# Shaping a minibinder for an Ancylobacter regulator

Our target is a putative Zn-ribbon and HTH transcriptional regulator from Ancylobacter, possibly just one domain of it. The site is a largely hydrophobic helical surface, with acidic residues at one end and a glycine-rich loop alongside.

Here is the target: MDLEERVLAIVGRSRGGLTVEAVSEAYAKDMEKDIKETLDRLSQEGQVNRNRGANGQPTTYHRAVIHRRGQSPASE

And here is our starting binder, 94 residues long: SAFRNLLRSAAEFGRSLSPEDRRRLVRGVRRRDADALNRFIRARAPGSTPTQLVAMLLVISSLMAQLGVDSPDLSERLARHVRRLVRAKRAAAQ

This is the structural model for those sequences.
């Protein structure tokens, strides 16, 4: 979804008017969600390994490492 | 970034409004008059890029916020109209 379509969707679903600051915040959240969904999908497909953080640390994503002799990559 | 360029276009549009045009937008917003606001946008569409059309929507949406207008119907009708204009501009450019 491109910039104009994304901004149109943000404004169109609002209950009332949005300040420029509110649109900026909503846009940033939409982009973060799309990035996370893409990374999670790539992890499920085996292209990326997902490491869920412990003790409140954030989730990290890493390039999948293929090990010889049947070693499975780490998964979620 | 493209988003910053959009915000800059919105600021430029807002500064370009005559006092009369600003009053028309205020009146249209207060009255929740989607047809009047869409006519205002459509009148400016032939000389506008897709980014400039969306910038007009941002200015009107910000005005709705400033005036405390809470109307999901108005928001939807304005966004739908601008989306149609943007898609028409893009189709004509191809």
């Amino acid at each position: 979804m491109d910039l104009e379509e994304r901004v149109l969707a943000i404004v169109g679903r609002s209950r009332g008017g949005l300040t420029v600051e509110a649109v900026s915040e909503a846009y940033a959240k939409d982009m973060e969600k799309d990035i996370k969904e893409t990374l999670d999908r790539l992890s499920q497909e085996g292209q990326v390994n997902r490491n869920r953080g412990a003790n409140g640390q954030p989730t990290t994503y890493h390039r999948a490492v293929i090990h010889r002799r049947g070693q499975s990559p780490a998964s979620e | 970034s493209a988003f910053r360029n959009l915000l800059r276009s919105a600021a430029e549009f807002g500064r370009s409004l005559s006092p009369e045009d600003r009053r028309r937008l205020v009146r249209g917003v207060r009255r929740r008059d989607a047809d009047a606001l869409n006519r205002f946008i459509r009148a400016r569409a032939p000389g506008s890029t897709p980014t400039q059309l969306v910038a007009m929507l941002l200015v009107i949406s910000s005005l709705m916020a400033q005036l405390g207008v809470d109307s999901p119907d108005l928001s939807e009708r304005l966004a739908r109209h601008v989306r149609r204009l943007v898609r028409a501009k893009r189709a004509a450019a191809q």

Every structure and binding change we discuss is computed by a model, not measured.

The binder's first helix rests on target Leu3, Val7, Val20, Val23, Ser24 and Tyr27. Its fourth and fifth helices, with the connecting loop, reach from the target's acidic end to its Ser14–Thr19 loop. Each round makes a substitution in the binder's best version so far, which we call the template.

## Round 1: p.Asp70Trp

We set p.Asp70Trp against the template, and its predicted binding is inferior. In the binder's loop, Asp70 forms a salt bridge with target Arg15. Tryptophan still packs against that arginine but has no charge to pair with it, which probably explains the loss.

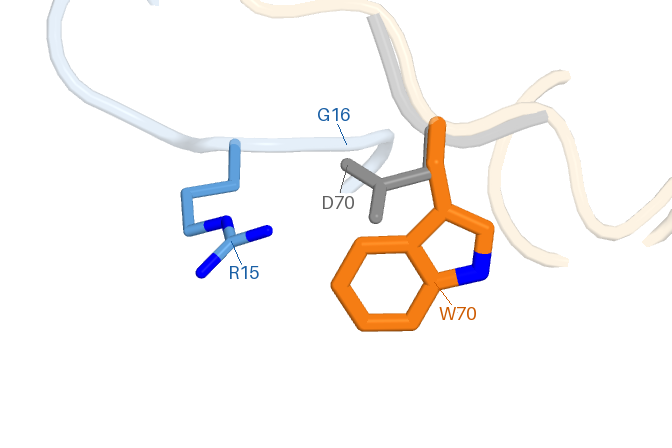
Here is p.Asp70Trp near Arg15 and Gly16, with the old side chain gray, the new one orange and target residues blue. Throughout, dashed lines are the polar contacts of just the one model drawn; only those that persist from model to model count as bonds in the text.

## Round 2: p.Leu57Tyr

Carrying p.Leu57Tyr, the design is predicted to bind far more weakly. Leu57, on helix 4, lies against target Val11. Tyrosine yields no reliable bound arrangement, perhaps because its ring needs too much room.

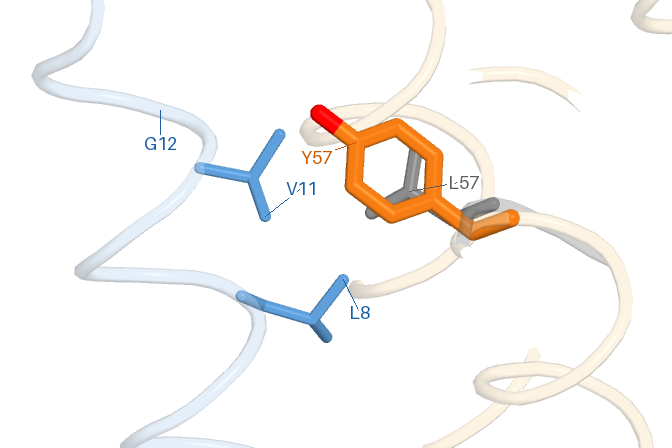
We see p.Leu57Tyr with target Leu8, Val11 and Gly12.

## Round 3: p.Leu58Ser

The p.Leu58Ser variant is a much weaker predicted binder than the template. Leu58, also on helix 4, nestles against target Val7 and Val23. With small, polar serine, the model cannot place the binder confidently, suggesting that these valines need hydrophobic cover.

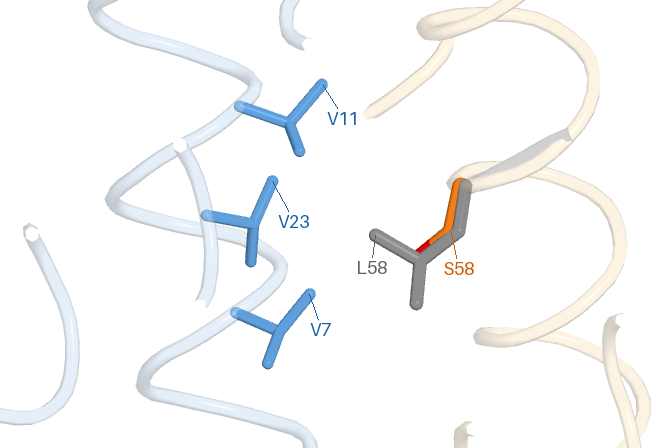
This is p.Leu58Ser beside target Val7, Val11 and Val23.

## Round 4: p.Leu57Arg

Against the template, p.Leu57Arg shows far inferior computed binding. Leucine's contact with target Val11 gives way to an uncertain pose. Arginine is long and charged, and like tyrosine it may simply not fit.

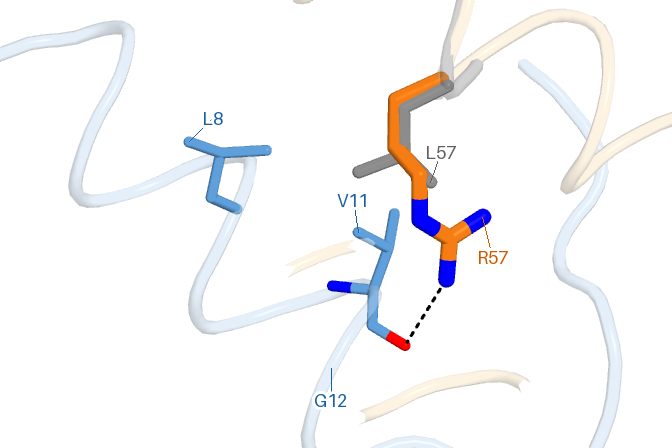
Target Leu8, Val11 and Gly12 accompany p.Leu57Arg.

## Round 5: p.Ser61Asp

With p.Ser61Asp, we expect a far weaker binder. Ser61, on helix 4, hydrogen-bonds to the backbone of target Leu18 through both its own backbone and its side chain. Aspartate gives no trustworthy pose, plausibly because it replaces a hydrogen-bond donor with a charge in close quarters.

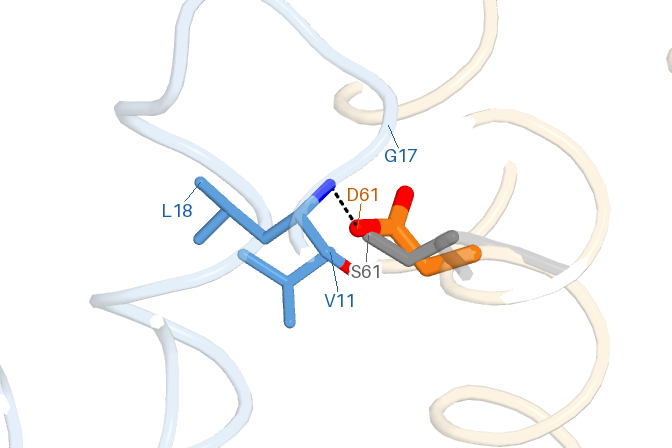
Here p.Ser61Asp appears with target Val11, Gly17 and Leu18.

## Round 6: p.Ser62Gln

The p.Ser62Gln variant is a stronger predicted binder than the template. Ser62, on helix 4, makes a backbone hydrogen bond with target Leu18. Glutamine keeps it, packs against Thr19 and hydrogen-bonds to the Val20 backbone, so its longer reach seems useful. This becomes our template.

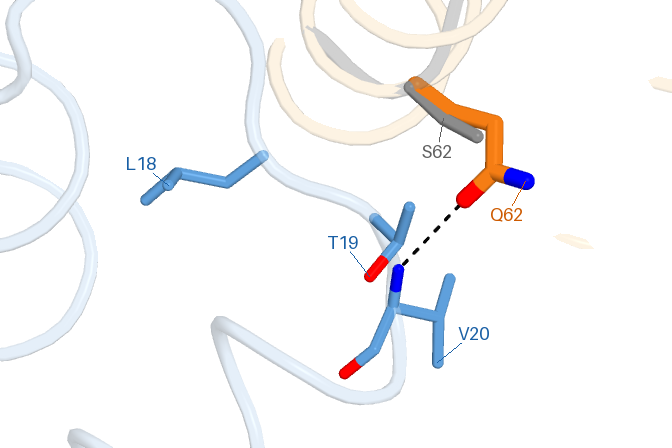
We see p.Ser62Gln alongside target Leu18, Thr19 and Val20.

## Round 7: p.Leu58Arg

When p.Leu58Arg meets the template, its modelled binding proves far inferior. Where leucine covers target Val7 and Val23, arginine leaves no dependable complex. Taken with serine, this suggests that the patch needs a nonpolar partner.

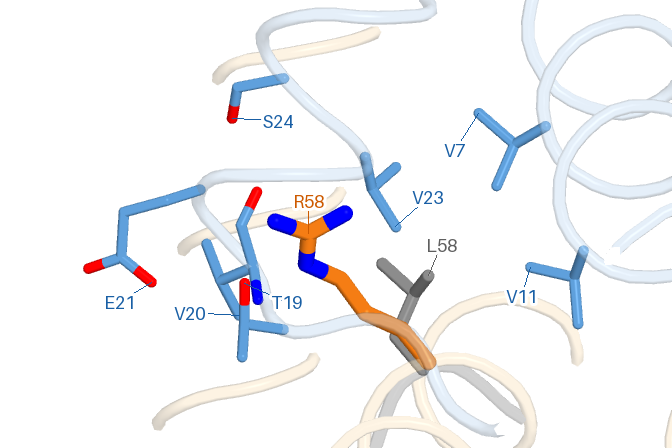
Laid onto the earlier design's pose, p.Leu58Arg appears with target Val7, Val11, Val20 and Val23.

## Round 8: p.Glu76Gln

Carrying p.Glu76Gln, the binder probably holds about as well as the template. Both side chains, on helix 5, merely graze target Gly12, so the charge appears dispensable. The template stays.

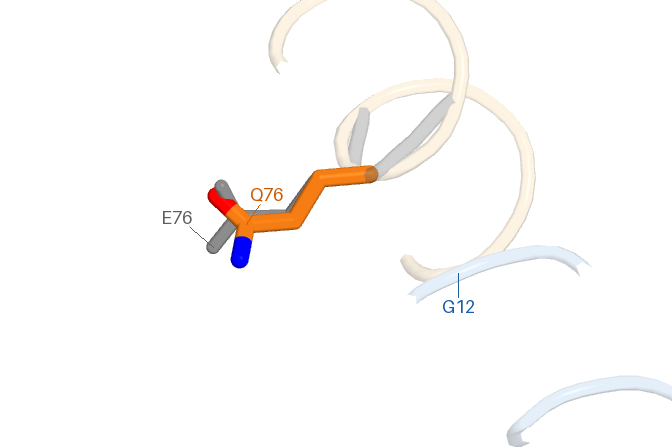
This is p.Glu76Gln near target Gly12.

## Round 9: p.Ala79Ile

The p.Ala79Ile variant is predicted to be about equivalent to the template. On helix 5, alanine only brushes target Leu8 and Gly12, whereas isoleucine packs against Leu8 and Val11. Binder Pro50 also reaches target Glu4.

However, the binder loses Leu57's contact with Val11, Met64's with Gly16 and Ser61's backbone-to-backbone bond with Leu18. Gains and losses may cancel, and we keep alanine.

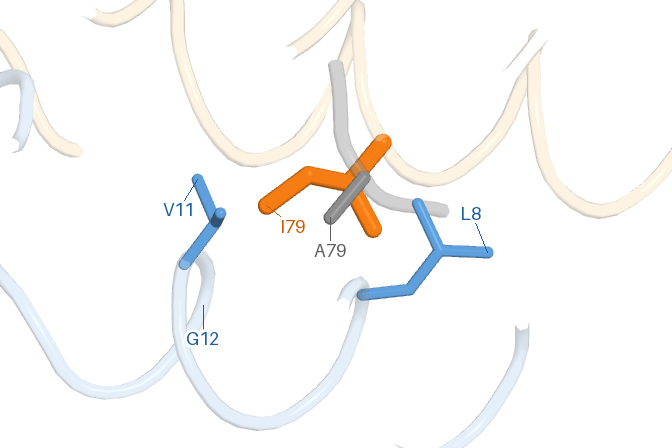
Target Leu8, Val11 and Gly12 accompany p.Ala79Ile.

## Round 10: p.Glu76Trp

We compare p.Glu76Trp with the template and find its predicted binding indistinguishable. Even tryptophan scarcely meets target Gly12, so extra bulk apparently finds nothing to grip. Glutamate stays.

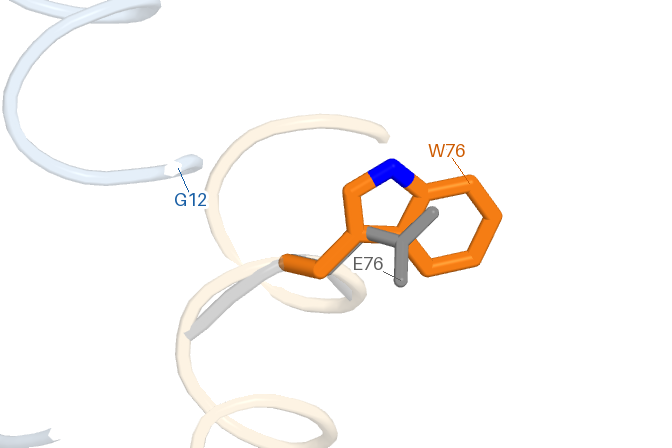
Here is p.Glu76Trp with target Gly12.

## Round 11: p.Leu57Gly

With p.Leu57Gly, expected binding is much like the template's. Glycine gives up the packing on target Val11 and makes no steady contact. Elsewhere, binder Ser75 gains a bond to the target's Ser14 backbone, while Gln62 loses its bond to Leu18.

We keep leucine, but position 57 seems to tolerate an empty space better than a larger side chain.

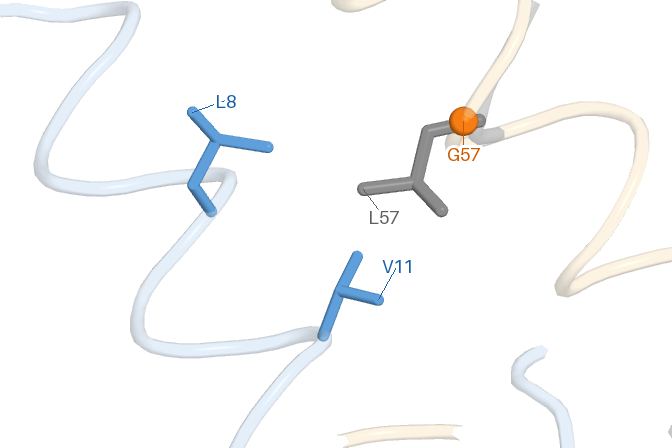
We see p.Leu57Gly beside target Leu8 and Val11.

## Round 12: p.Thr51Lys

Set against the template, p.Thr51Lys is a stronger predicted binder. On helix 4, threonine hydrogen-bonds to target Glu4, while lysine hardly reaches it. Binder Gln62 also loses its backbone bond to Leu18.

These contacts do not explain the gain, though longer-range attraction to the target's acidic end might contribute. We carry Lys51 forward.

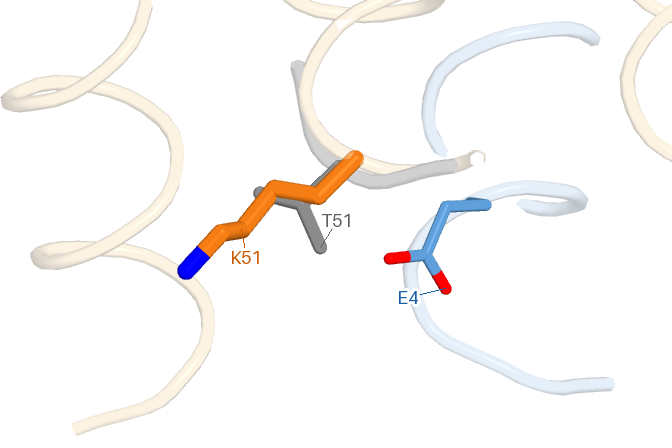
This is p.Thr51Lys near target Glu4.

## Round 13: p.Glu76Asp

The p.Glu76Asp variant faces the template, and its computed binding is essentially unchanged. The shorter acid stays at the fringe of target Gly12, just as glutamate does. We leave the template alone.

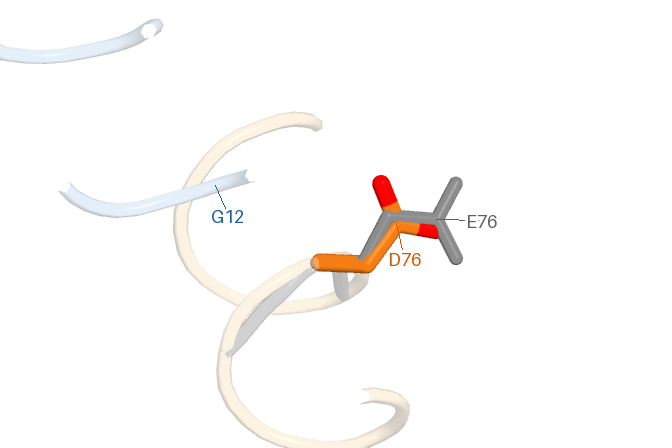
Target Gly12 appears with p.Glu76Asp.

## Round 14: p.Arg83His

Carrying p.Arg83His, the binder is probably no stronger or weaker than the template. On helix 5, histidine preserves arginine's packing against target Leu8 but drops its salt bridge to Glu5.

Binder Arg87 loses Glu5 too, and Leu58 loses Val23, but Arg90 gains a bridge to Glu5 and may compensate. We retain Arg83.

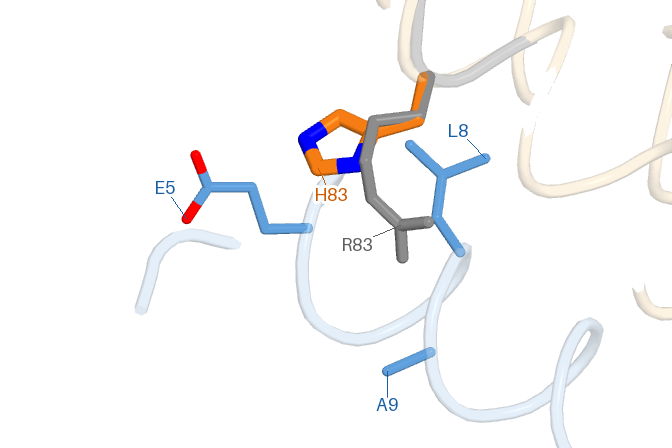
Here is p.Arg83His with target Glu5, Leu8 and Ala9.

## Round 15: p.Ser75Asn

The p.Ser75Asn variant is modelled as a stronger binder than the template. Serine, on helix 5, hydrogen-bonds to target Ser14. Asparagine packs against Val11 and Ser14 and bonds to the backbones of Ser14 and Gly16.

Binder Asp70 gains contact with Gly16, although Leu58 loses Val23. The amide, both donor and acceptor, seems well matched to this loop, and Asn75 joins the template.

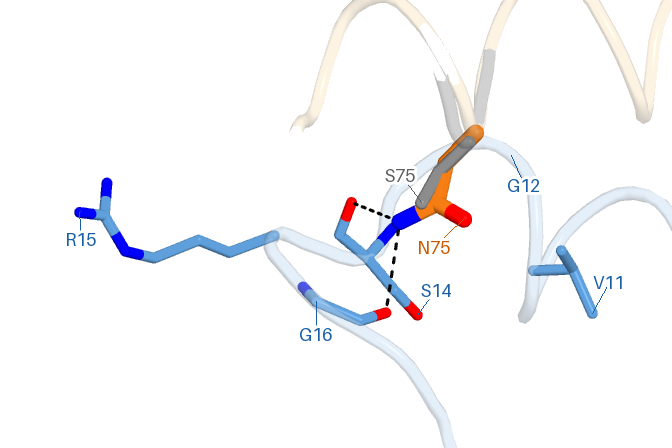
We see p.Ser75Asn with target Val11, Ser14, Arg15 and Gly16.

## Round 16: p.Met64Phe

Compared with the template, p.Met64Phe has inferior predicted binding. Methionine, on helix 4, rests on target Gly17, which phenylalanine only skims. Binder Asp70 also stops packing against Arg15 and Gly16. A rigid ring may follow this loop less well than a flexible chain.

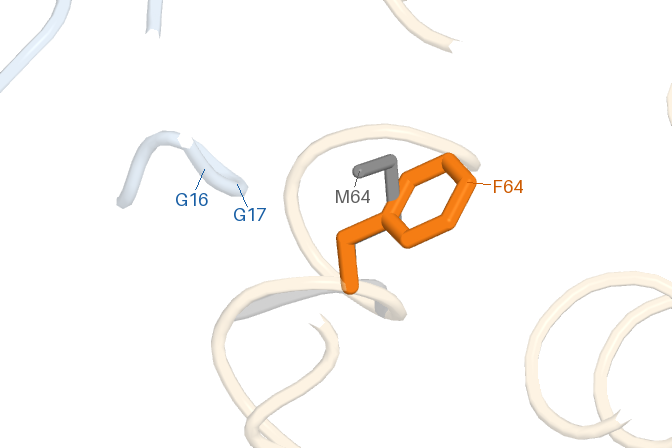
This is p.Met64Phe beside target Gly16 and Gly17.

## Round 17: p.Asn75Asp

With p.Asn75Asp, we expect a weaker binder than the template. Aspartate still bonds to target Ser14 and the Gly16 backbone, but loses the Ser14 backbone bond and the Val11 packing.

Binder Asp70 also loses its packing on Arg15 and Gly16, and Ser71 its backbone bond to Arg15. The likely cause is that aspartate lacks asparagine's donor group and adds a charge.

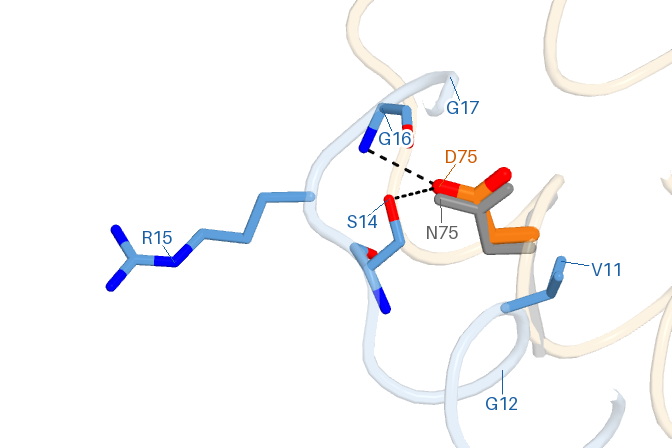
Target Val11, Ser14, Arg15 and Gly16 accompany p.Asn75Asp.

## Round 18: p.Glu76Ser

The p.Glu76Ser variant is about the template's equal in predicted binding. Serine, like glutamate, has only glancing contact with target Gly12, again suggesting a peripheral position. We keep the template.

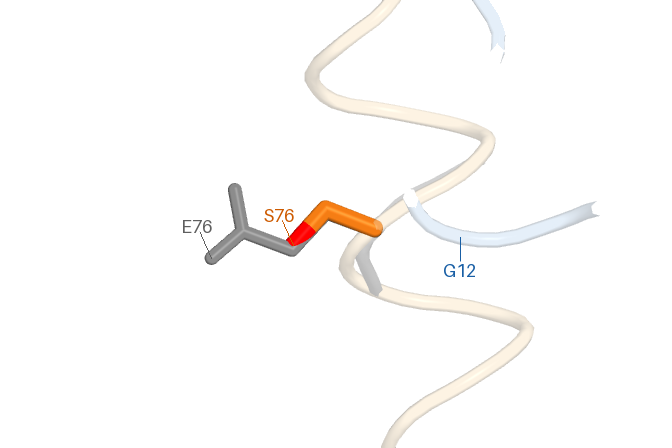
Here is p.Glu76Ser near target Gly12.

## What this target wants

Our best design combines p.Ser62Gln, p.Thr51Lys and p.Ser75Asn. It has a confidently modelled interface and far stronger predicted binding than the start.

Its sequence is: SAFRNLLRSAAEFGRSLSPEDRRRLVRGVRRRDADALNRFIRARAPGSTPKQLVAMLLVISQLMAQLGVDSPDLNERLARHVRRLVRAKRAAAQ

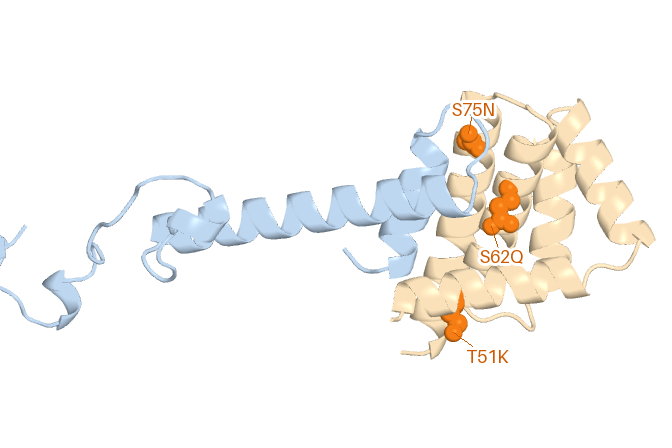
The whole final complex shows the target pale blue, the binder pale orange and the changed side chains as orange spheres.

The predictions favor hydrophobic cover for the target's helices, especially from binder Leu58 on Val7. Binder Phe3, Leu6, Leu7, Val54 and Val82 share that job, though we have not varied them.

Along the target's loop, they favor Ser61 bonding to Leu18, flexible Met64 against Gly17, acidic Asp70 pairing with Arg15, and Asn75 bonding to the backbone. They also favor Gln62 and Lys51, although neither keeps a steady target contact in the final model.

Binder arginines 83, 87 and 90 meet the target's acidic end, with histidine tolerated at 83. Position 76 accepts everything we try, and isoleucine at 79 brings no net gain.

Finally, the predictions argue against side chains larger than leucine at 57, polar or charged ones at 58, aspartate at 61 or 75, and aromatic replacements at 64 or 70.